# Designing a nanobody against a tetratricopeptide repeat protein

An arginine sits on a helix among tyrosines and other hydrophobic side chains, placing a positive charge in an otherwise oily patch. The target that carries it is a tetratricopeptide repeat-containing protein from Betaproteobacteria, possibly a single domain of it, and the binder is a 113-residue nanobody (VHH).

Target sequence: MDLLHFDPEPLYFDDPLPEGVLALLEAAGERYGEAEAETLLEQAHAAAPDHLMVLVARYRYFFYRHRLAEADAVVWQAVAVVAARLGLPADGRGLDEERIAAAAQRSMTLTRFYLSALKAAAYVRLRRGETAGAVRLLETLVRVDQADRLGGQALLHIAHNRQSEEAGELAELDH

Starting nanobody: QVQLVESGGGLVQPGRSLRLSCAASGYKIGLSVNAWYRQAPGKQRELVASIDDFLGTDYADSVKGRFTISRDNGKNTVYLQMNSLKPEDTAVYYCNVGGTRYWGQGTQVTVSS

All complex structures and binding effects here are computed rather than measured. Numbering is sequential along each chain and follows no antibody scheme.

At the start, the nanobody's CDR2 meets that arginine, target R60, and the hydrophobic surface beside it. CDR1 lies against target G29, Y32, R60 and Y64, and CDR3 reaches target E26 and E30. Each variant is made from the working design, the best so far, and compared with it. All replacements are in the binder.

## 1. S50D + D58K

In CDR2, S50 makes no steady contact and D58 only grazes target R112. Set against the working design, the variant is predicted to bind less well, and it is dropped.

The model cannot place it reliably. A lysine near R112 may be repelled where aspartate was compatible, but the new charge at position 50 could also be responsible.

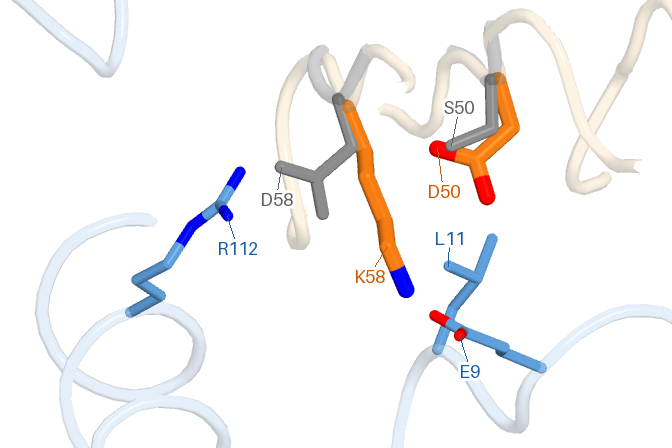
S50D + D58K laid onto the earlier pose near target E9, L11 and R112, with old side chains gray, new ones orange and target residues blue. Throughout, dashed lines are the polar contacts of just the one model drawn; the description keeps to bonds found in a majority of the models.

## 2. D52N

D52 in CDR2 forms a salt bridge with target R60. The replacement is classed as strongly affinity-reducing in the prediction, so D52 stays.

No dependable complex emerges. Asparagine is close to aspartate in size and can still hydrogen-bond, which suggests that the negative charge itself is what suits R60.

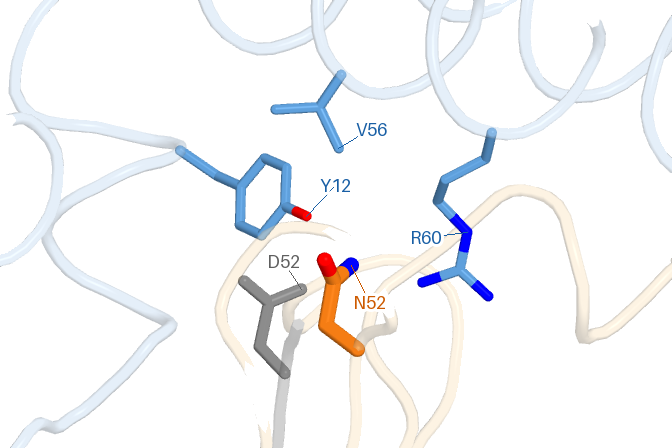
D52N with target Y12, V56 and R60.

## 3. F54S + G56T

F54 in CDR2 packs against target V56, Y59, V75, F113, A117 and A120, while binder G56 brushes target R112. This variant should bind far less avidly than the working design and is set aside.

Its position on the target is uncertain. A small, polar serine would leave the hydrophobic pocket largely empty, though losing glycine's flexibility may add to the cost.

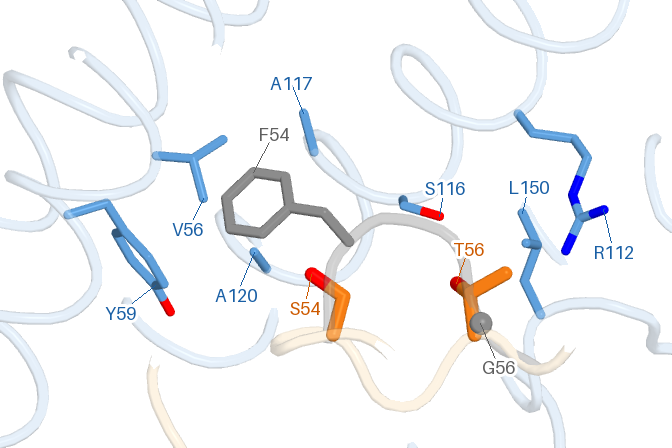
F54S + G56T laid onto the earlier pose, with target V56, Y59, R112, A117 and A120.

## 4. L55V + T57A

In CDR2, L55 rests on target L11, Y12 and F113, and both L55 and T57 hydrogen-bond to target R112 through the backbone. Incorporating the pair is expected to reduce affinity, and neither is kept.

The binding mode is unresolved. Valine may be too short to cover the surface that leucine reaches, but its effect cannot be separated from that of T57A.

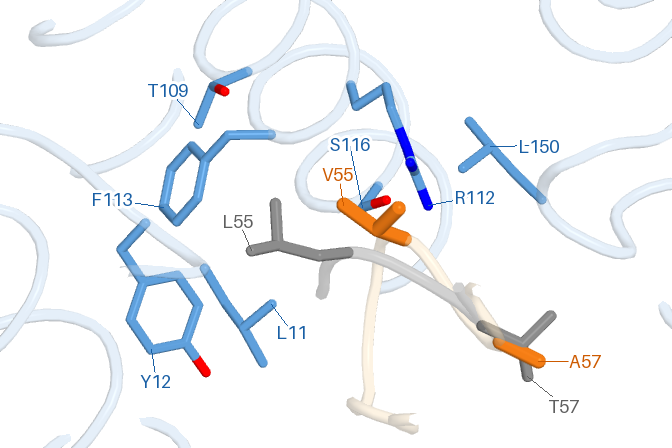
L55V + T57A laid onto the earlier pose, with target L11, Y12, R112 and F113.

## 5. G98N

G98 in CDR3 has only a glancing contact with target E26. The variant's predicted binding is about the same as that of the working design, which stays unchanged.

N98 just reaches target Y12. Binder V2 gains packing on target E30 as binder Y102 loses it, and binder F54 adds target S116. Position 98 seems peripheral enough to accept asparagine without benefiting from it.

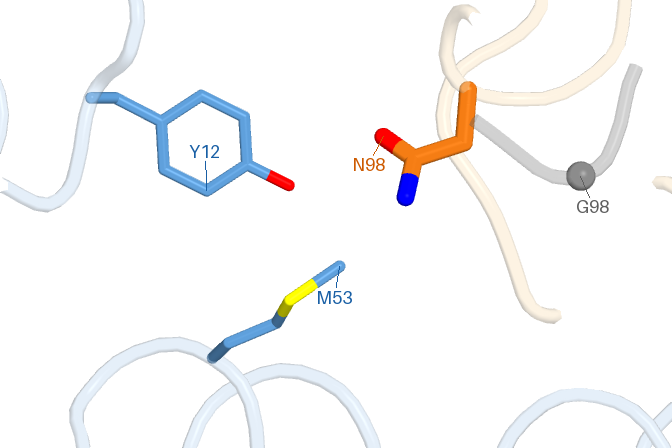
G98N near target Y12 and M53, with the old binder laid onto the new pose.

## 6. F54V

The binder's F54 ring occupies the pocket that includes target V56, Y59 and F113. The prediction classes its replacement by valine as severely affinity-reducing, and F54 is retained.

The variant finds no convincing fit. Valine is hydrophobic too, so oiliness alone appears insufficient. Together with the serine variant, this suggests that the pocket needs the bulk and flat face of a ring.

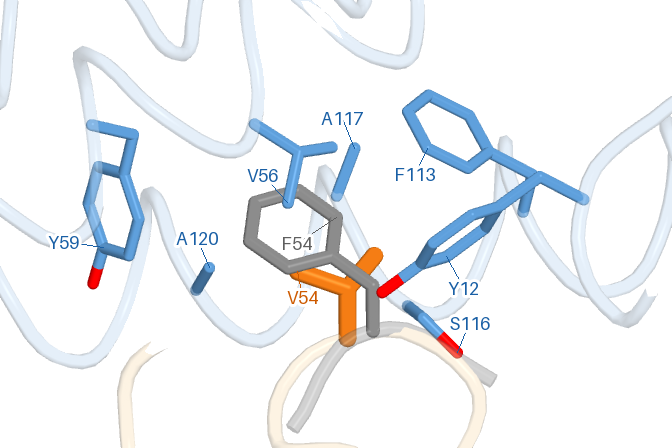
F54V laid onto the earlier pose, with target V56, Y59, F113, A117 and A120.

## 7. T57A + D58E

Binder T57 has a backbone hydrogen bond to target R112, and D58 lies at the edge of the same arginine. The variant should bind less avidly and is not carried forward.

The model leaves its placement in doubt. Alanine keeps the backbone groups and glutamate keeps the charge, so the contacts offer no clear explanation. T57A recurs from variant 4, but it is isolated in neither.

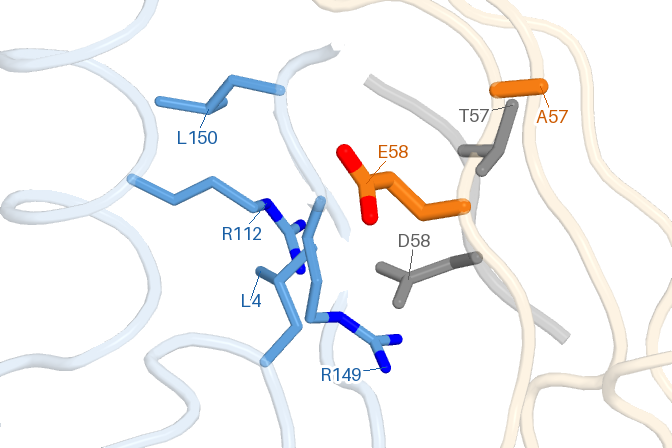
T57A + D58E with target L4, R112, R149 and L150.

## 8. T57P

Here T57, with its backbone link to target R112, changes alone. Incorporating proline is predicted to lower affinity, so threonine remains.

There is no trustworthy pose to inspect. Proline restricts the backbone and lacks an amide hydrogen. Since both alanine-containing variants also fall behind, threonine may help hold this stretch of CDR2 in shape.

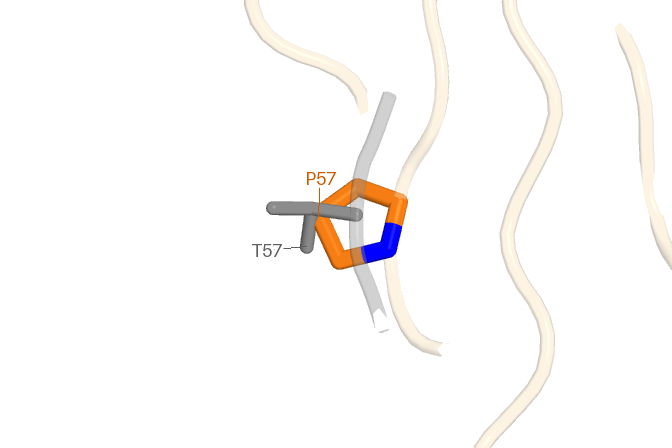
T57P, with no target residue close enough to be drawn.

## 9. G30D

G30 in CDR1 lightly touches target R60 and Y64. Against the working design, the variant's modelled binding is far inferior, and it is discarded.

It does not settle into a reliable complex, despite bringing an acid near R60. The loop may need a backbone conformation that favors glycine, or there may be little room for a side chain.

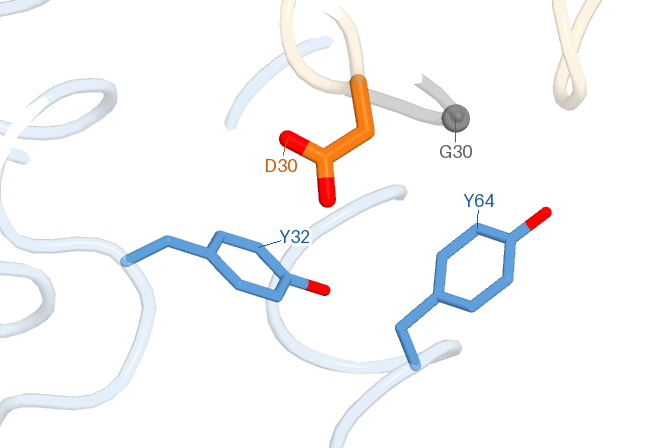
G30D with target Y32 and Y64.

## 10. G30R + L31W

Binder G30 skims target R60 and Y64. Its neighbor L31 packs on target G29, Y32 and R60 and makes a backbone hydrogen bond to R60. The pair is classed as affinity-reducing in the prediction and is left behind.

The new contacts cannot be read with confidence. Both replacements add bulk where CDR1 approaches the target closely, so crowding by either is plausible.

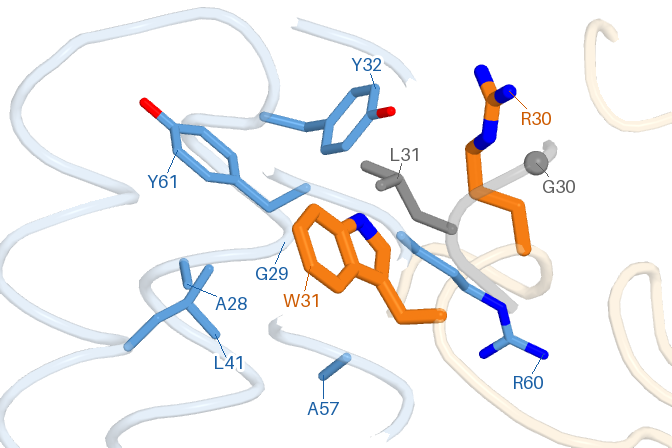
G30R + L31W with target G29, Y32, R60 and Y61.

## 11. G30P + F54V

These replacements affect binder G30, beside target R60 and Y64, and binder F54, in the hydrophobic pocket. The variant should bind much less avidly, and the working design stands.

No clear binding arrangement appears. F54V alone already gives a large predicted loss, so little can be learned about proline at position 30.

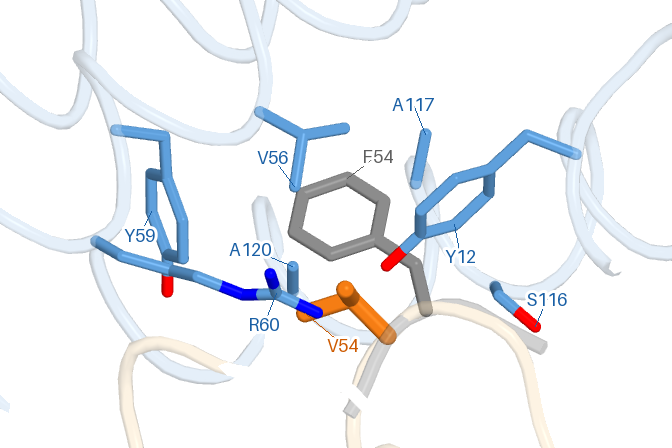
F54V from this variant laid onto the earlier pose, with target V56, Y59, R60 and A117.

## 12. L31A + V33I

In CDR1, L31 contacts target G29, Y32 and R60, while V33 grazes target L11 and R60. Incorporating both replacements is predicted to boost affinity, and this variant becomes the working design.

The pose shifts. A31 keeps the packing on Y32 and the backbone bond to R60, and I33 brushes R60. Binder K28 gains a backbone-to-backbone hydrogen bond with target G29, and binder D53 now packs on target F63. Binder N73 loses its hydrogen bond to target Y64, and binder Y102 its packing on target E30. The smaller alanine may let CDR1 settle more closely, although isoleucine could share the credit.

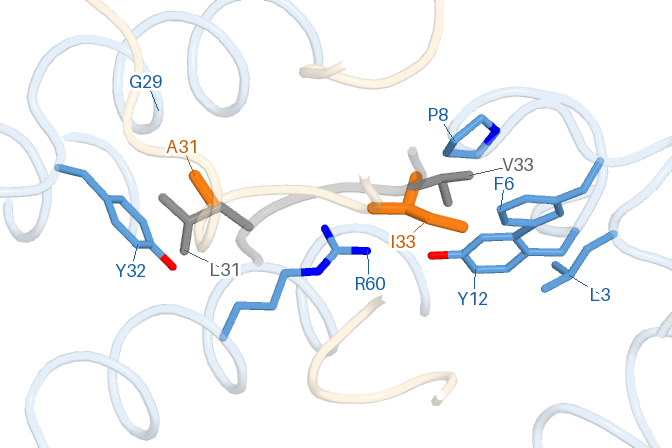
L31A + V33I with target Y12, G29, Y32 and R60.

## 13. K28R + T100R

K28 in CDR1 packs on target Y32 and bonds to the backbone of target G29, while T100 in CDR3 has no lasting contact. Compared with the working design, the variant is predicted to bind better and takes its place.

R28 keeps the same contacts and R100 makes no steady one, so the contacts do not explain the gain. Arginine's flat guanidinium group might suit the Y32 ring, or the added charge might complement nearby target acids.

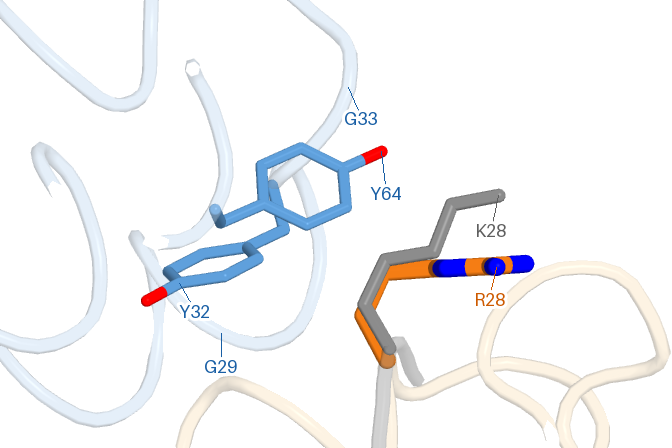
K28R with target G29, Y32, G33 and Y64.

## 14. S32G + R100I

Binder S32 is in marginal contact with target R60, and binder R100 has no consistent partner. The predicted effect is strongly affinity-reducing, so both residues stay as they are.

The complex is poorly defined, and the old contacts say little about why. Glycine could loosen CDR1, or isoleucine could remove a useful long-range attraction.

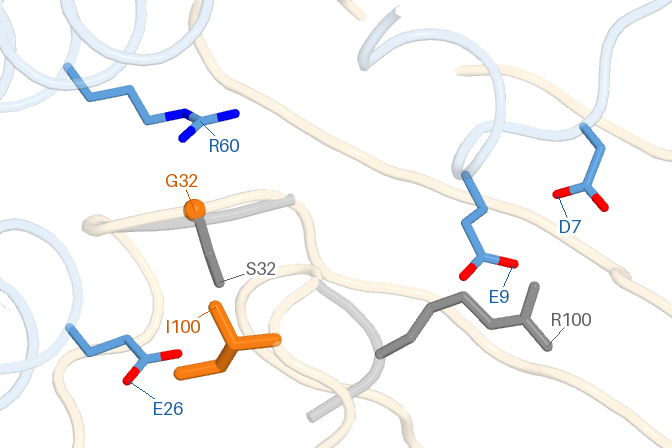
S32G + R100I laid onto the earlier pose, with target D7, E9, E26 and R60.

## 15. A31D + S32D

Binder A31 packs on target Y32 and bonds through its backbone to target R60, which binder S32 just touches. This variant should bind far less avidly than the working design and is dropped.

The model gives it no credible placement. R60 already has binder D52 as a partner, so further acids might repel D52 and each other, or be costly to bury beside Y32.

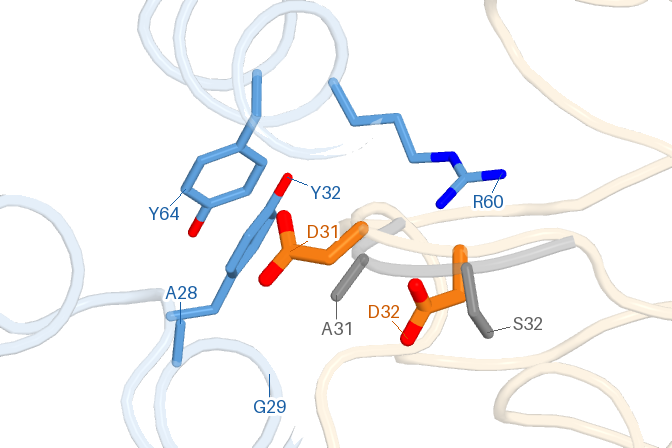
A31D + S32D laid onto the earlier pose, with target G29, Y32, R60 and Y64.

## 16. L55Y

In the current pose, L55 of CDR2 packs only on target L11. Incorporating tyrosine is expected to raise affinity, and the replacement is kept.

Y55 spans target L11, F113 and S116, so the larger ring probably covers this surface more fully. Binder I33 gains packing on target L11, framework L47 on target F6, and binder F54 on target S116. F54 loses contact with target V75, and binder A31 gives up its backbone bond to target R60.

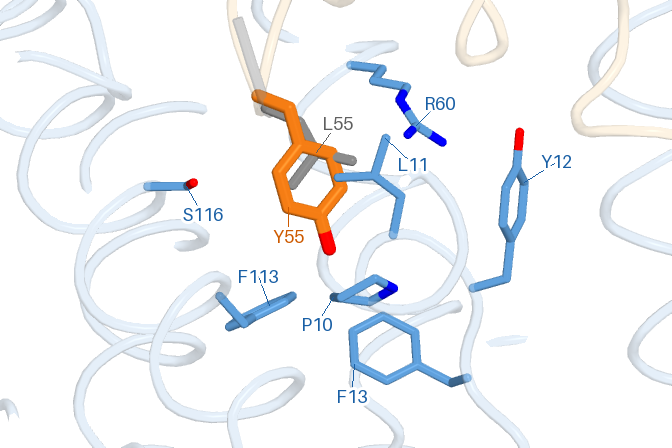
L55Y with target L11, Y12, F113 and S116.

## The final design

Variant 16 is the best overall, carrying K28R + L31A + V33I + L55Y + T100R. It is predicted to bind far better than the starting nanobody, with a confidently modelled interface.

Final nanobody: QVQLVESGGGLVQPGRSLRLSCAASGYRIGASINAWYRQAPGKQRELVASIDDFYGTDYADSVKGRFTISRDNGKNTVYLQMNSLKPEDTAVYYCNVGGRRYWGQGTQVTVSS

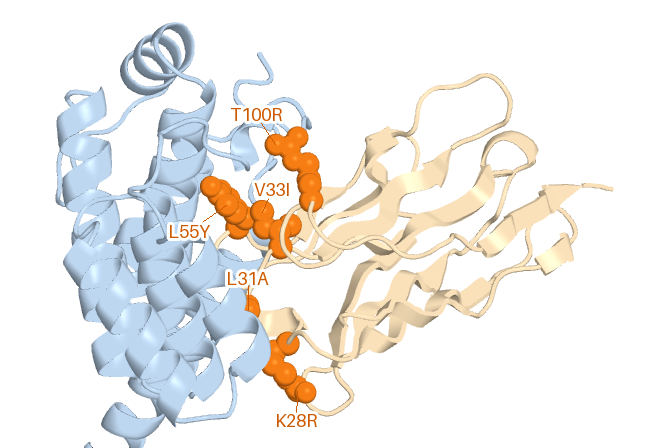
The final complex, with the target pale blue, the binder pale orange and side chains that differ from the start as orange spheres.

## What this target wants

The predictions favor a CDR2 built on an acid and two aromatic rings: D52 paired with target R60, F54 in the pocket of target V56, Y59, F113, A117 and A120, and Y55 across target L11, F113 and S116. Single replacements support each choice, and also favor threonine over proline at binder position 57.

In CDR1 they favor G30 and a small residue at 31, with R28 and A31 against target Y32 and I33 on target L11 and Y12. The evidence for R28, A31, I33 and CDR3's R100 comes only from paired replacements.

Around this core, the final model has salt bridges from binder D58, D61 and R101 to target R112, R149 and E26, respectively. Binder R100 rests on target Y12, and framework L47 and A60 on target F6. Binder K64 lies near the like charge of R149, a possible liability that remains untested.

The predictions argue against neutralizing binder D52, shrinking F54 or putting aspartate at position 30. Less directly, they disfavor bulky or acidic pairs within binder positions 30 to 32, and a positive charge at 58 facing target R112.